A lysine on a glycine-rich loop marks this binding site on the target, a NUMOD4 motif-containing HNH endonuclease from Enterobacterales.

The target sequence, possibly one domain of the protein: MPEAWKDISGFEGIYQISDAGNLRSLDRTVLNKGSGCTYPIKGKSLKPRYDTDGYLITDLWKAGKKVTVKIHRLVAAAFIPGSAPEVDHINGRRDDNRAVNLRWASLSQNRANSHTRKNKSGVVGVRFSEGKKKPWQAYGRVNGKFKSLGHFPTKQLAAAARRKHIQEVMNA

The starting design, an 82-residue minibinder: SPEHEVRLPPVPVERVPEVLRRIGMFMYNLLKRLGAPGADVVIAQRRDGDYVELTVVVEIPDRLADEFARELREYHRRLMAQ

Here is the predicted structure of the unmutated complex.
Amino acid sequence: MPEAWKDISGFEGIYQISDAGNLRSLDRTVLNKGSGCTYPIKGKSLKPRYDTDGYLITDLWKAGKKVTVKIHRLVAAAFIPGSAPEVDHINGRRDDNRAVNLRWASLSQNRANSHTRKNKSGVVGVRFSEGKKKPWQAYGRVNGKFKSLGHFPTKQLAAAARRKHIQEVMNA
Amino acid sequence: SPEHEVRLPPVPVERVPEVLRRIGMFMYNLLKRLGAPGADVVIAQRRDGDYVELTVVVEIPDRLADEFARELREYHRRLMAQ
Repeated sequence: MPEAWKDISGFEGIYQISDAGNLRSLDRTVLNKGSGCTYPIKGKSLKPRYDTDGYLITDLWKAGKKVTVKIHRLVAAAFIPGSAPEVDHINGRRDDNRAVNLRWASLSQNRANSHTRKNKSGVVGVRFSEGKKKPWQAYGRVNGKFKSLGHFPTKQLAAAARRKHIQEVMNA
Repeated sequence: SPEHEVRLPPVPVERVPEVLRRIGMFMYNLLKRLGAPGADVVIAQRRDGDYVELTVVVEIPDRLADEFARELREYHRRLMAQ
């Protein structure tokens, strides 16, 4: 099946999103406000970047202003019927923005799915925050409240802090 | 200002450079006359065979949108009759 493209709402004629999660700008003509002359702008493919949570994002430009957008939300808005507060990645891969891998989700459904989703660390109570100097965080819960046990340069150090916390909780 | 779209009747491919230049200058002067000099305008192009559909996207106050669209469509209609 060929890749399908749709205009991005609010950016019609400027940017499009595909059902594969690809983004492009379009060939267009801009009016020079100072002269009244027109000039063409050639469209191109846009390369997204990761945010700190592993989602793909990009900057879209209109009227000299930058709007940062999440690719999976653009794909869902264009290709998936319905709406909801959030968009979930069915296979758990936050950079796999094919329309078939996305669904509209309530906040409760997203929280339920995150409990079953394997995190990047593979270790309960240890998580990874991309782009940080000490990206490995150990955490736990004390009286039902989230508690950070620290940030660490390696997964092994974070896991050790987590194990120590659990032992301390059990010996108390 | 809010964004407004004006879809124009299709233009033969060979006339597109001329039409873009003419409607560009027309819109520039029209926006000055309407009190919105410096409004942002983009002309989106979608080719359909031997024709190109033009959509003008302009950022102007809501109160100006109908007159802008009416004037632009009338000018385009005259241009297509040439």

The binder's second strand pairs with a target strand, with backbone hydrogen bonds from binder Val41 and Ile43 to target Leu31 and Thr29. Binder Asp40 forms a salt bridge with that loop lysine, target Lys33.

All structures and outcomes here are computed predictions, and real binding may differ. Each variant is made from and compared with the baseline, the best design so far.

## E3W

Binder Glu3, on the first strand, forms a salt bridge with target Lys62 but sits near the like charge of target Glu12. Suppose E3W were present: would the binder be poorer? No, it is predicted to be about as good, and the baseline stands. Tryptophan still rests against target Lys62, so relief from repulsion may simply offset the lost salt bridge.

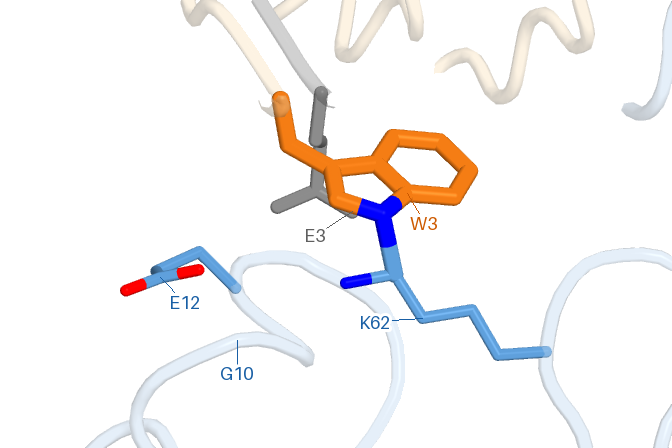
E3W, with the old side chain gray, the new one orange, and target Gly10, Glu12 and Lys62 blue. Throughout, dashed lines are the polar contacts of just the one model drawn; only those that persist from model to model count as bonds in the text.

## Y28L

Binder Tyr28, on the first helix, covers target Leu31 and the loop from Lys33 to Gly36. Would a Y28L variant beat the baseline? Probably not; it is predicted to fall short and is dropped. Its placement on the target is uncertain, but leucine may be too small to replace a flat ring against the loop's exposed backbone.

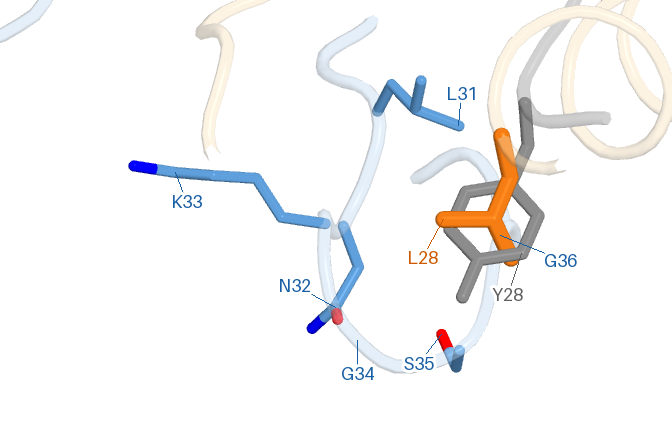
Y28L beside target Leu31 through Gly36.

## R21K and V57F

Binder Arg21, on the first helix, grazes target Thr38, while binder Val57, on the third strand, hardly reaches target Glu12. Weaker or stronger with R21K and V57F? Stronger, by prediction, and both swaps enter the baseline. Lys21 stays peripheral, whereas Phe57 packs against target Ile14 and Lys62. That added nonpolar contact is a plausible cause, though the swaps come together.

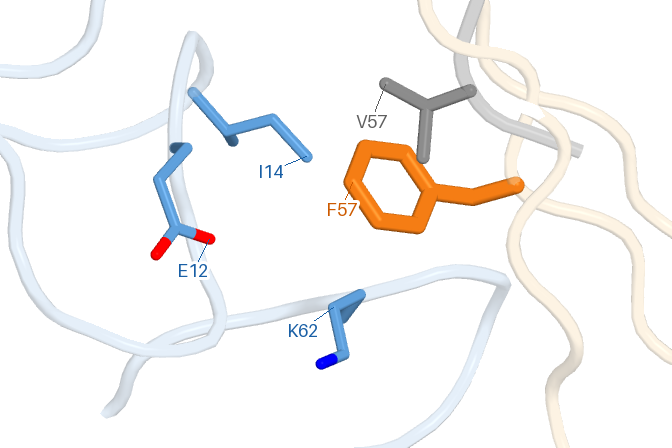
V57F with target Glu12, Ile14 and Lys62.

## K21R and A39G

Binder Lys21 skims target Thr38, and binder Ala39, in a loop, skims target Lys33. Say we introduce K21R and A39G: gain, loss or no real change? A predicted loss, so neither is kept. Both new residues remain marginal, but binder Met25 leaves target Gly36 and binder Tyr28 loses a hydrogen bond to target Gly34. Glycine may loosen the binder's loop, although this pair alone cannot show it.

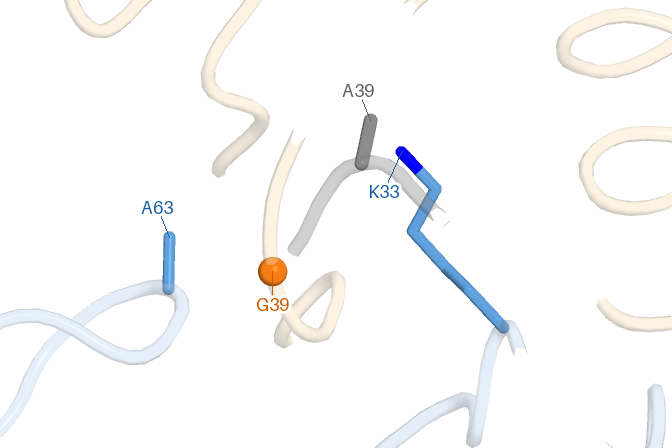
A39G near target Lys33 and Ala63, with the old binder laid onto the new pose.

## E59N

Binder Glu59, on the third strand, forms a salt bridge with target Lys65. Would E59N make a poorer binder? No, a better one is predicted, and it becomes the baseline. Asn59 hydrogen-bonds to the backbone of target Ala63, and the backbone of binder Gly38 gains a bond to target Lys33. An amide can donate a hydrogen bond where a carboxylate cannot, which may suit this target loop.

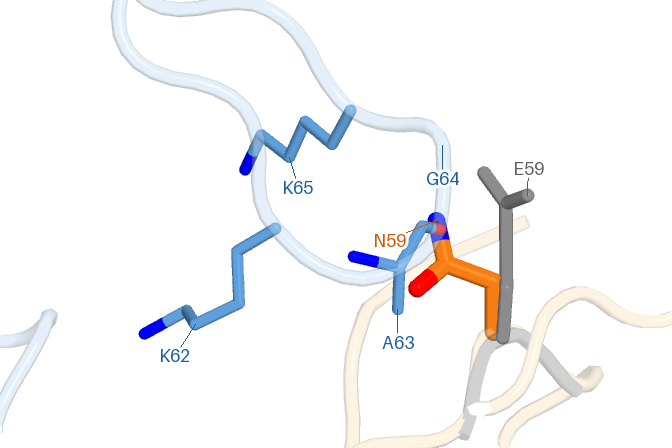
E59N beside target Lys62 through Lys65.

## G24W and A44H

Binder Gly24, in the first helix, lies just within reach of target Leu31, Gly36 and Thr38, and binder Ala44, on the second strand, sits against target Gly13. Would G24W with A44H beat the baseline? Probably not; it is predicted to fall far short and is discarded. No reliable arrangement of the complex emerges. Either bulky side chain could crowd a spot where the chains approach closely.

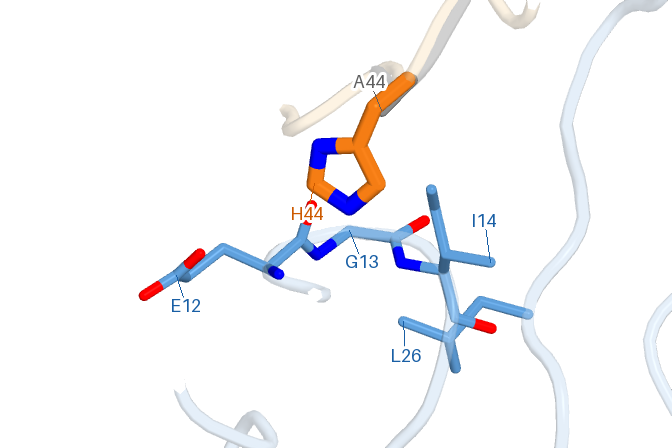
A44H near target Glu12, Gly13, Ile14 and Leu26, with the variant laid onto the earlier design's pose.

## Y28M and A44K

Binder Tyr28 lines the target's Lys33 loop and hydrogen-bonds to its Gly34 backbone, while binder Ala44 meets target Gly13. Weaker or stronger with Y28M and A44K? Much weaker, as modelled, so the baseline holds. Met28 touches the loop but misses target Gly34, and Lys44 only brushes target Gly13 and Leu26. Binder Phe57 also leaves target Ile14. Either swap could be disturbing the fit.

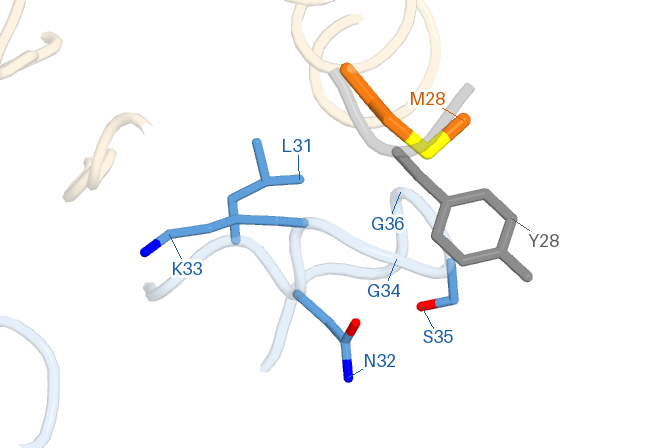
Y28M against target Leu31 through Gly36.

## Y28I and G38D

Binder Tyr28 spans target Lys33 to Gly36, and binder Gly38, in a loop, bonds through its backbone to target Lys33. With Y28I and G38D, is there a gain, a loss or no real change? A large predicted loss, and both are dropped. Asp38 keeps the backbone bond, but Ile28 reaches only target Leu31 and Gly36. Reduced loop coverage is a likely contributor, though aspartate may carry its own cost.

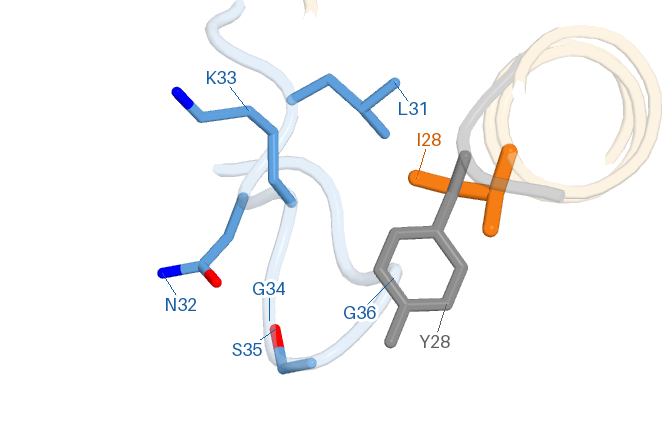
Y28I with target Leu31 through Gly36.

## K21R

Binder Lys21 makes only glancing contact with target Thr38. Suppose K21R comes alone: is the binder poorer? No, it is expected to be about as good, and Lys21 stays. Arginine is just as peripheral. This suggests that V57F and A39G drive the outcomes of their respective pairs.

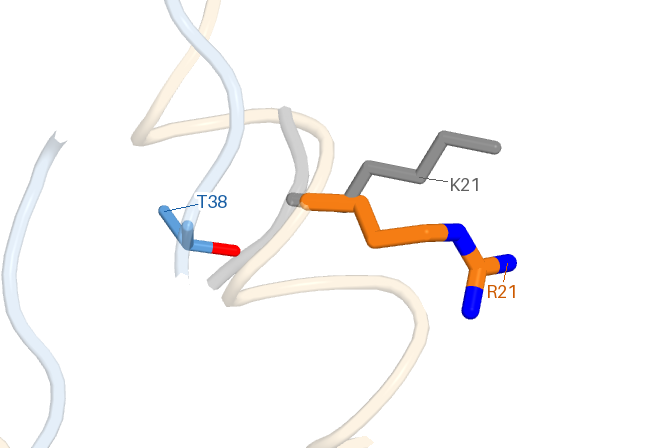
K21R near target Thr38.

## M27I and F57L

Binder Met27, on the first helix, grazes target Leu31, while binder Phe57 contacts target Ile14 and Lys62. Would M27I with F57L outdo the baseline? Probably not; predicted binding falls, and neither is kept. Ile27 now packs against target Leu31, but Leu57 retains only target Ile14, and binder Asp40 loses target Ala63 and Gly64. Leucine may lack the ring's reach, although its effect is not isolated.

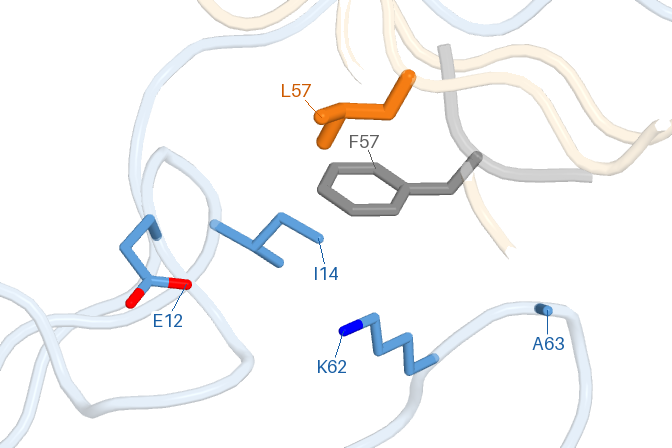
F57L with target Glu12, Ile14, Lys62 and Ala63.

## E3V

Binder Glu3 still holds its salt bridge to target Lys62. Weaker or stronger with E3V? Much stronger, by prediction, and this becomes the baseline. Val3 nestles against target Lys62, Ala63 and Lys65, and the backbone of binder Ser1 bonds to target Lys65. Since tryptophan also removes the charge without helping, the benefit probably comes from valine's compact, strand-favoring shape.

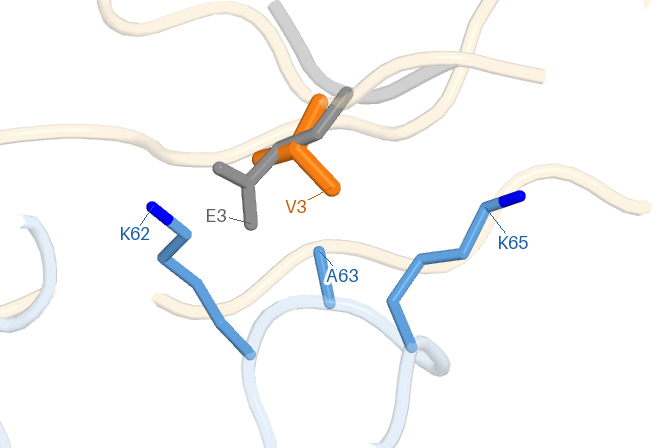
E3V with target Lys62, Ala63 and Lys65.

## M25T

Binder Met25, on the first helix, rests on target Gly36. Say we build in M25T: gain, loss or no real change? No real change is predicted, and Met25 stays. Thr25 scarcely reaches that glycine, while binder Tyr28 trades packing on target Gly34 for Leu31. The methionine contact seems to contribute little.

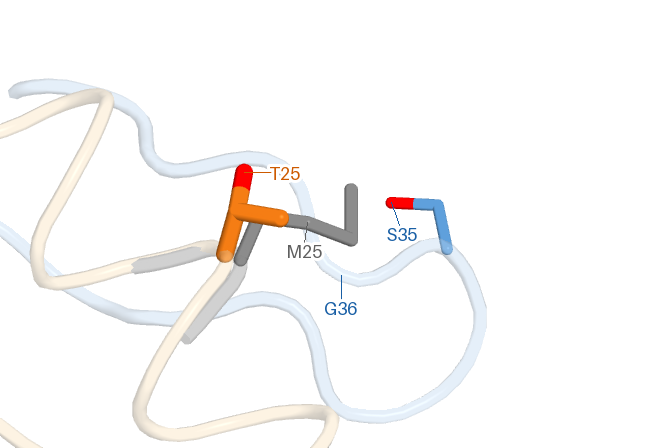
M25T beside target Ser35 and Gly36.

## S1E

Ser1, at the binder's tip, hydrogen-bonds through its backbone to target Lys65. Would S1E leave a poorer binder? No, predicted binding is about the same, and the baseline is unchanged. Glu1 loses the bond and forms no salt bridge, perhaps because a mobile chain end holds either only loosely.

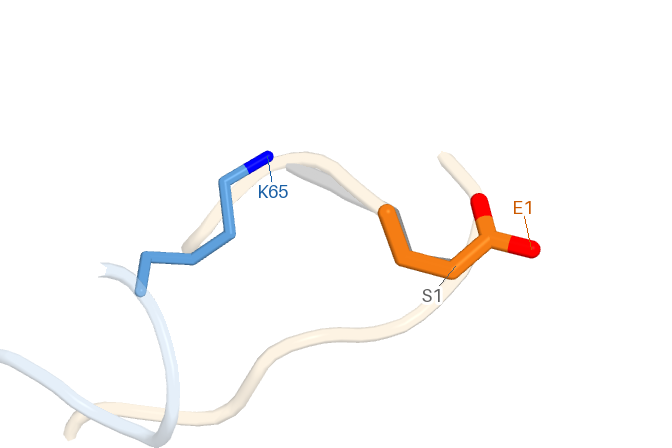
S1E near target Lys65.

## M25Q

Binder Met25 leans on target Gly36. Assuming M25Q were built, would it beat the baseline? Probably not; they are predicted to be even, so it is set aside. Gln25 only skims target Ser35 and Gly36. Like threonine, it suggests that this edge of the interface tolerates polar side chains.

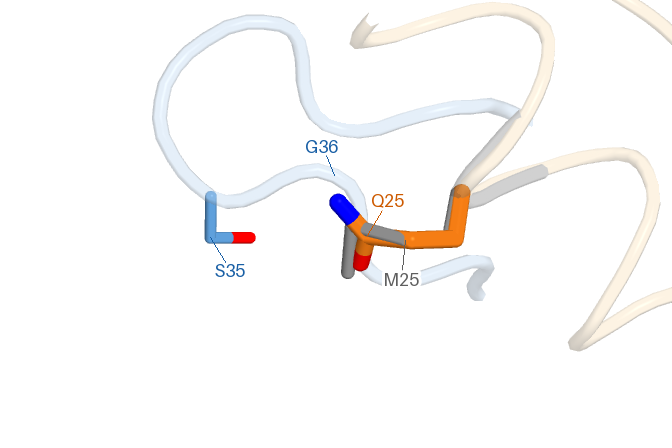
M25Q beside target Ser35 and Gly36.

## Y28W and N59Y

Binder Tyr28 and Asn59 hydrogen-bond to the backbones of target Gly34 and Ala63, respectively. Weaker or stronger with Y28W and N59Y? Far weaker in the prediction, and both are dropped. Trp28 still covers the loop, bonding to the backbone of target Lys33, while Tyr59 turns to target Gly10 and Glu12. Binder Val3 loses target Lys62 and Ala63. The new contacts may come at the expense of better ones, though neither swap can be singled out.

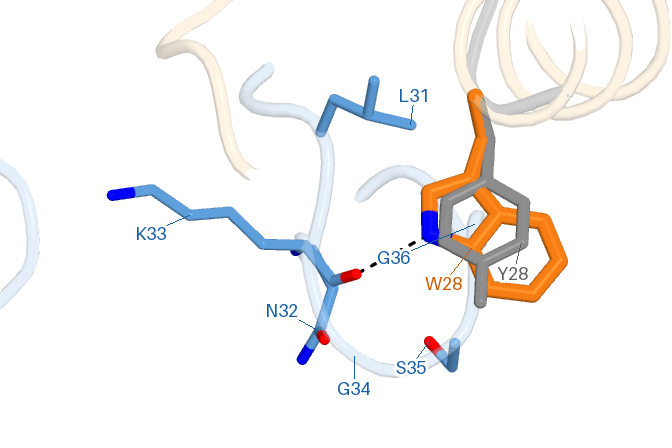
Y28W beside target Leu31 through Gly36, with the old binder laid onto the new pose.

## L20N

Binder Leu20, on the first helix, lightly touches target Thr29 and Thr38. Does L20N bring a gain, a loss or no real change? No real change is expected, and Leu20 stays. Asn20 hydrogen-bonds to target Thr29 as binder Gln45 lets go of it, so one bond apparently just replaces another.

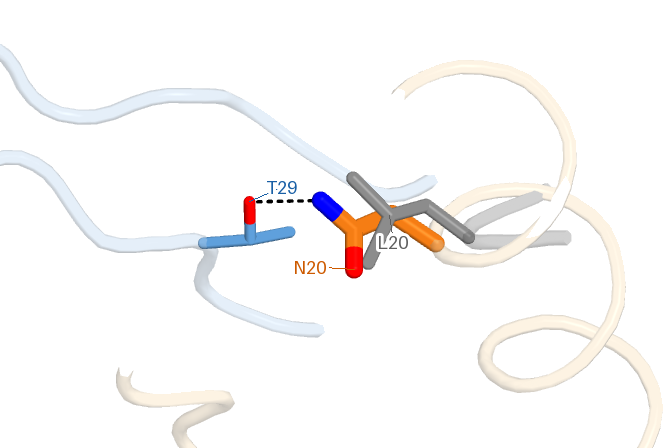
L20N near target Thr29.

## What the predictions favor

The best design carries R21K, V57F, E59N and E3V, and is predicted to bind far better than the start, through a confidently modelled interface.

Its sequence: SPVHEVRLPPVPVERVPEVLKRIGMFMYNLLKRLGAPGADVVIAQRRDGDYVELTVFVNIPDRLADEFARELREYHRRLMAQ

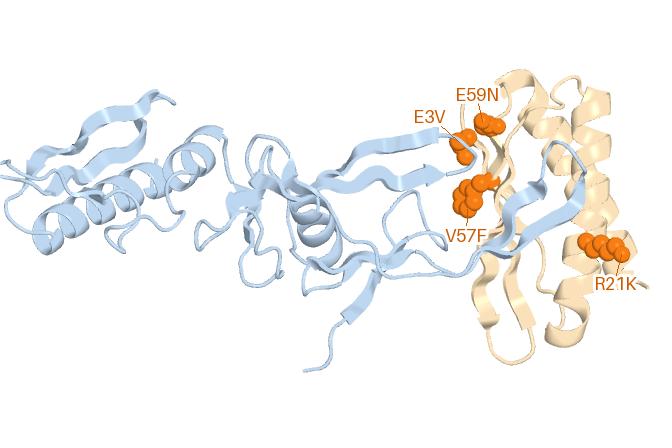
The final complex, with the target pale blue, the binder pale orange and side chains that differ from the start as orange spheres.

The predictions favor a binder whose Val41 and Ile43 pair with the target strand, with Asp40 beside target Lys33 and tyrosine at position 28 across the glycine-rich loop. Around the target's Lys62 to Lys65 segment, they favor a compact valine at binder position 3, a phenylalanine at 57 that also reaches target Ile14, and an asparagine at 59 that bonds to the target backbone.

Binder positions 1, 20, 21 and 25 tolerate the swaps tried. The predictions argue against replacing binder Tyr28 and, less certainly because the evidence comes from paired swaps, against bulk at 24, 44 or 59, glycine at 39 and a smaller side chain at 57.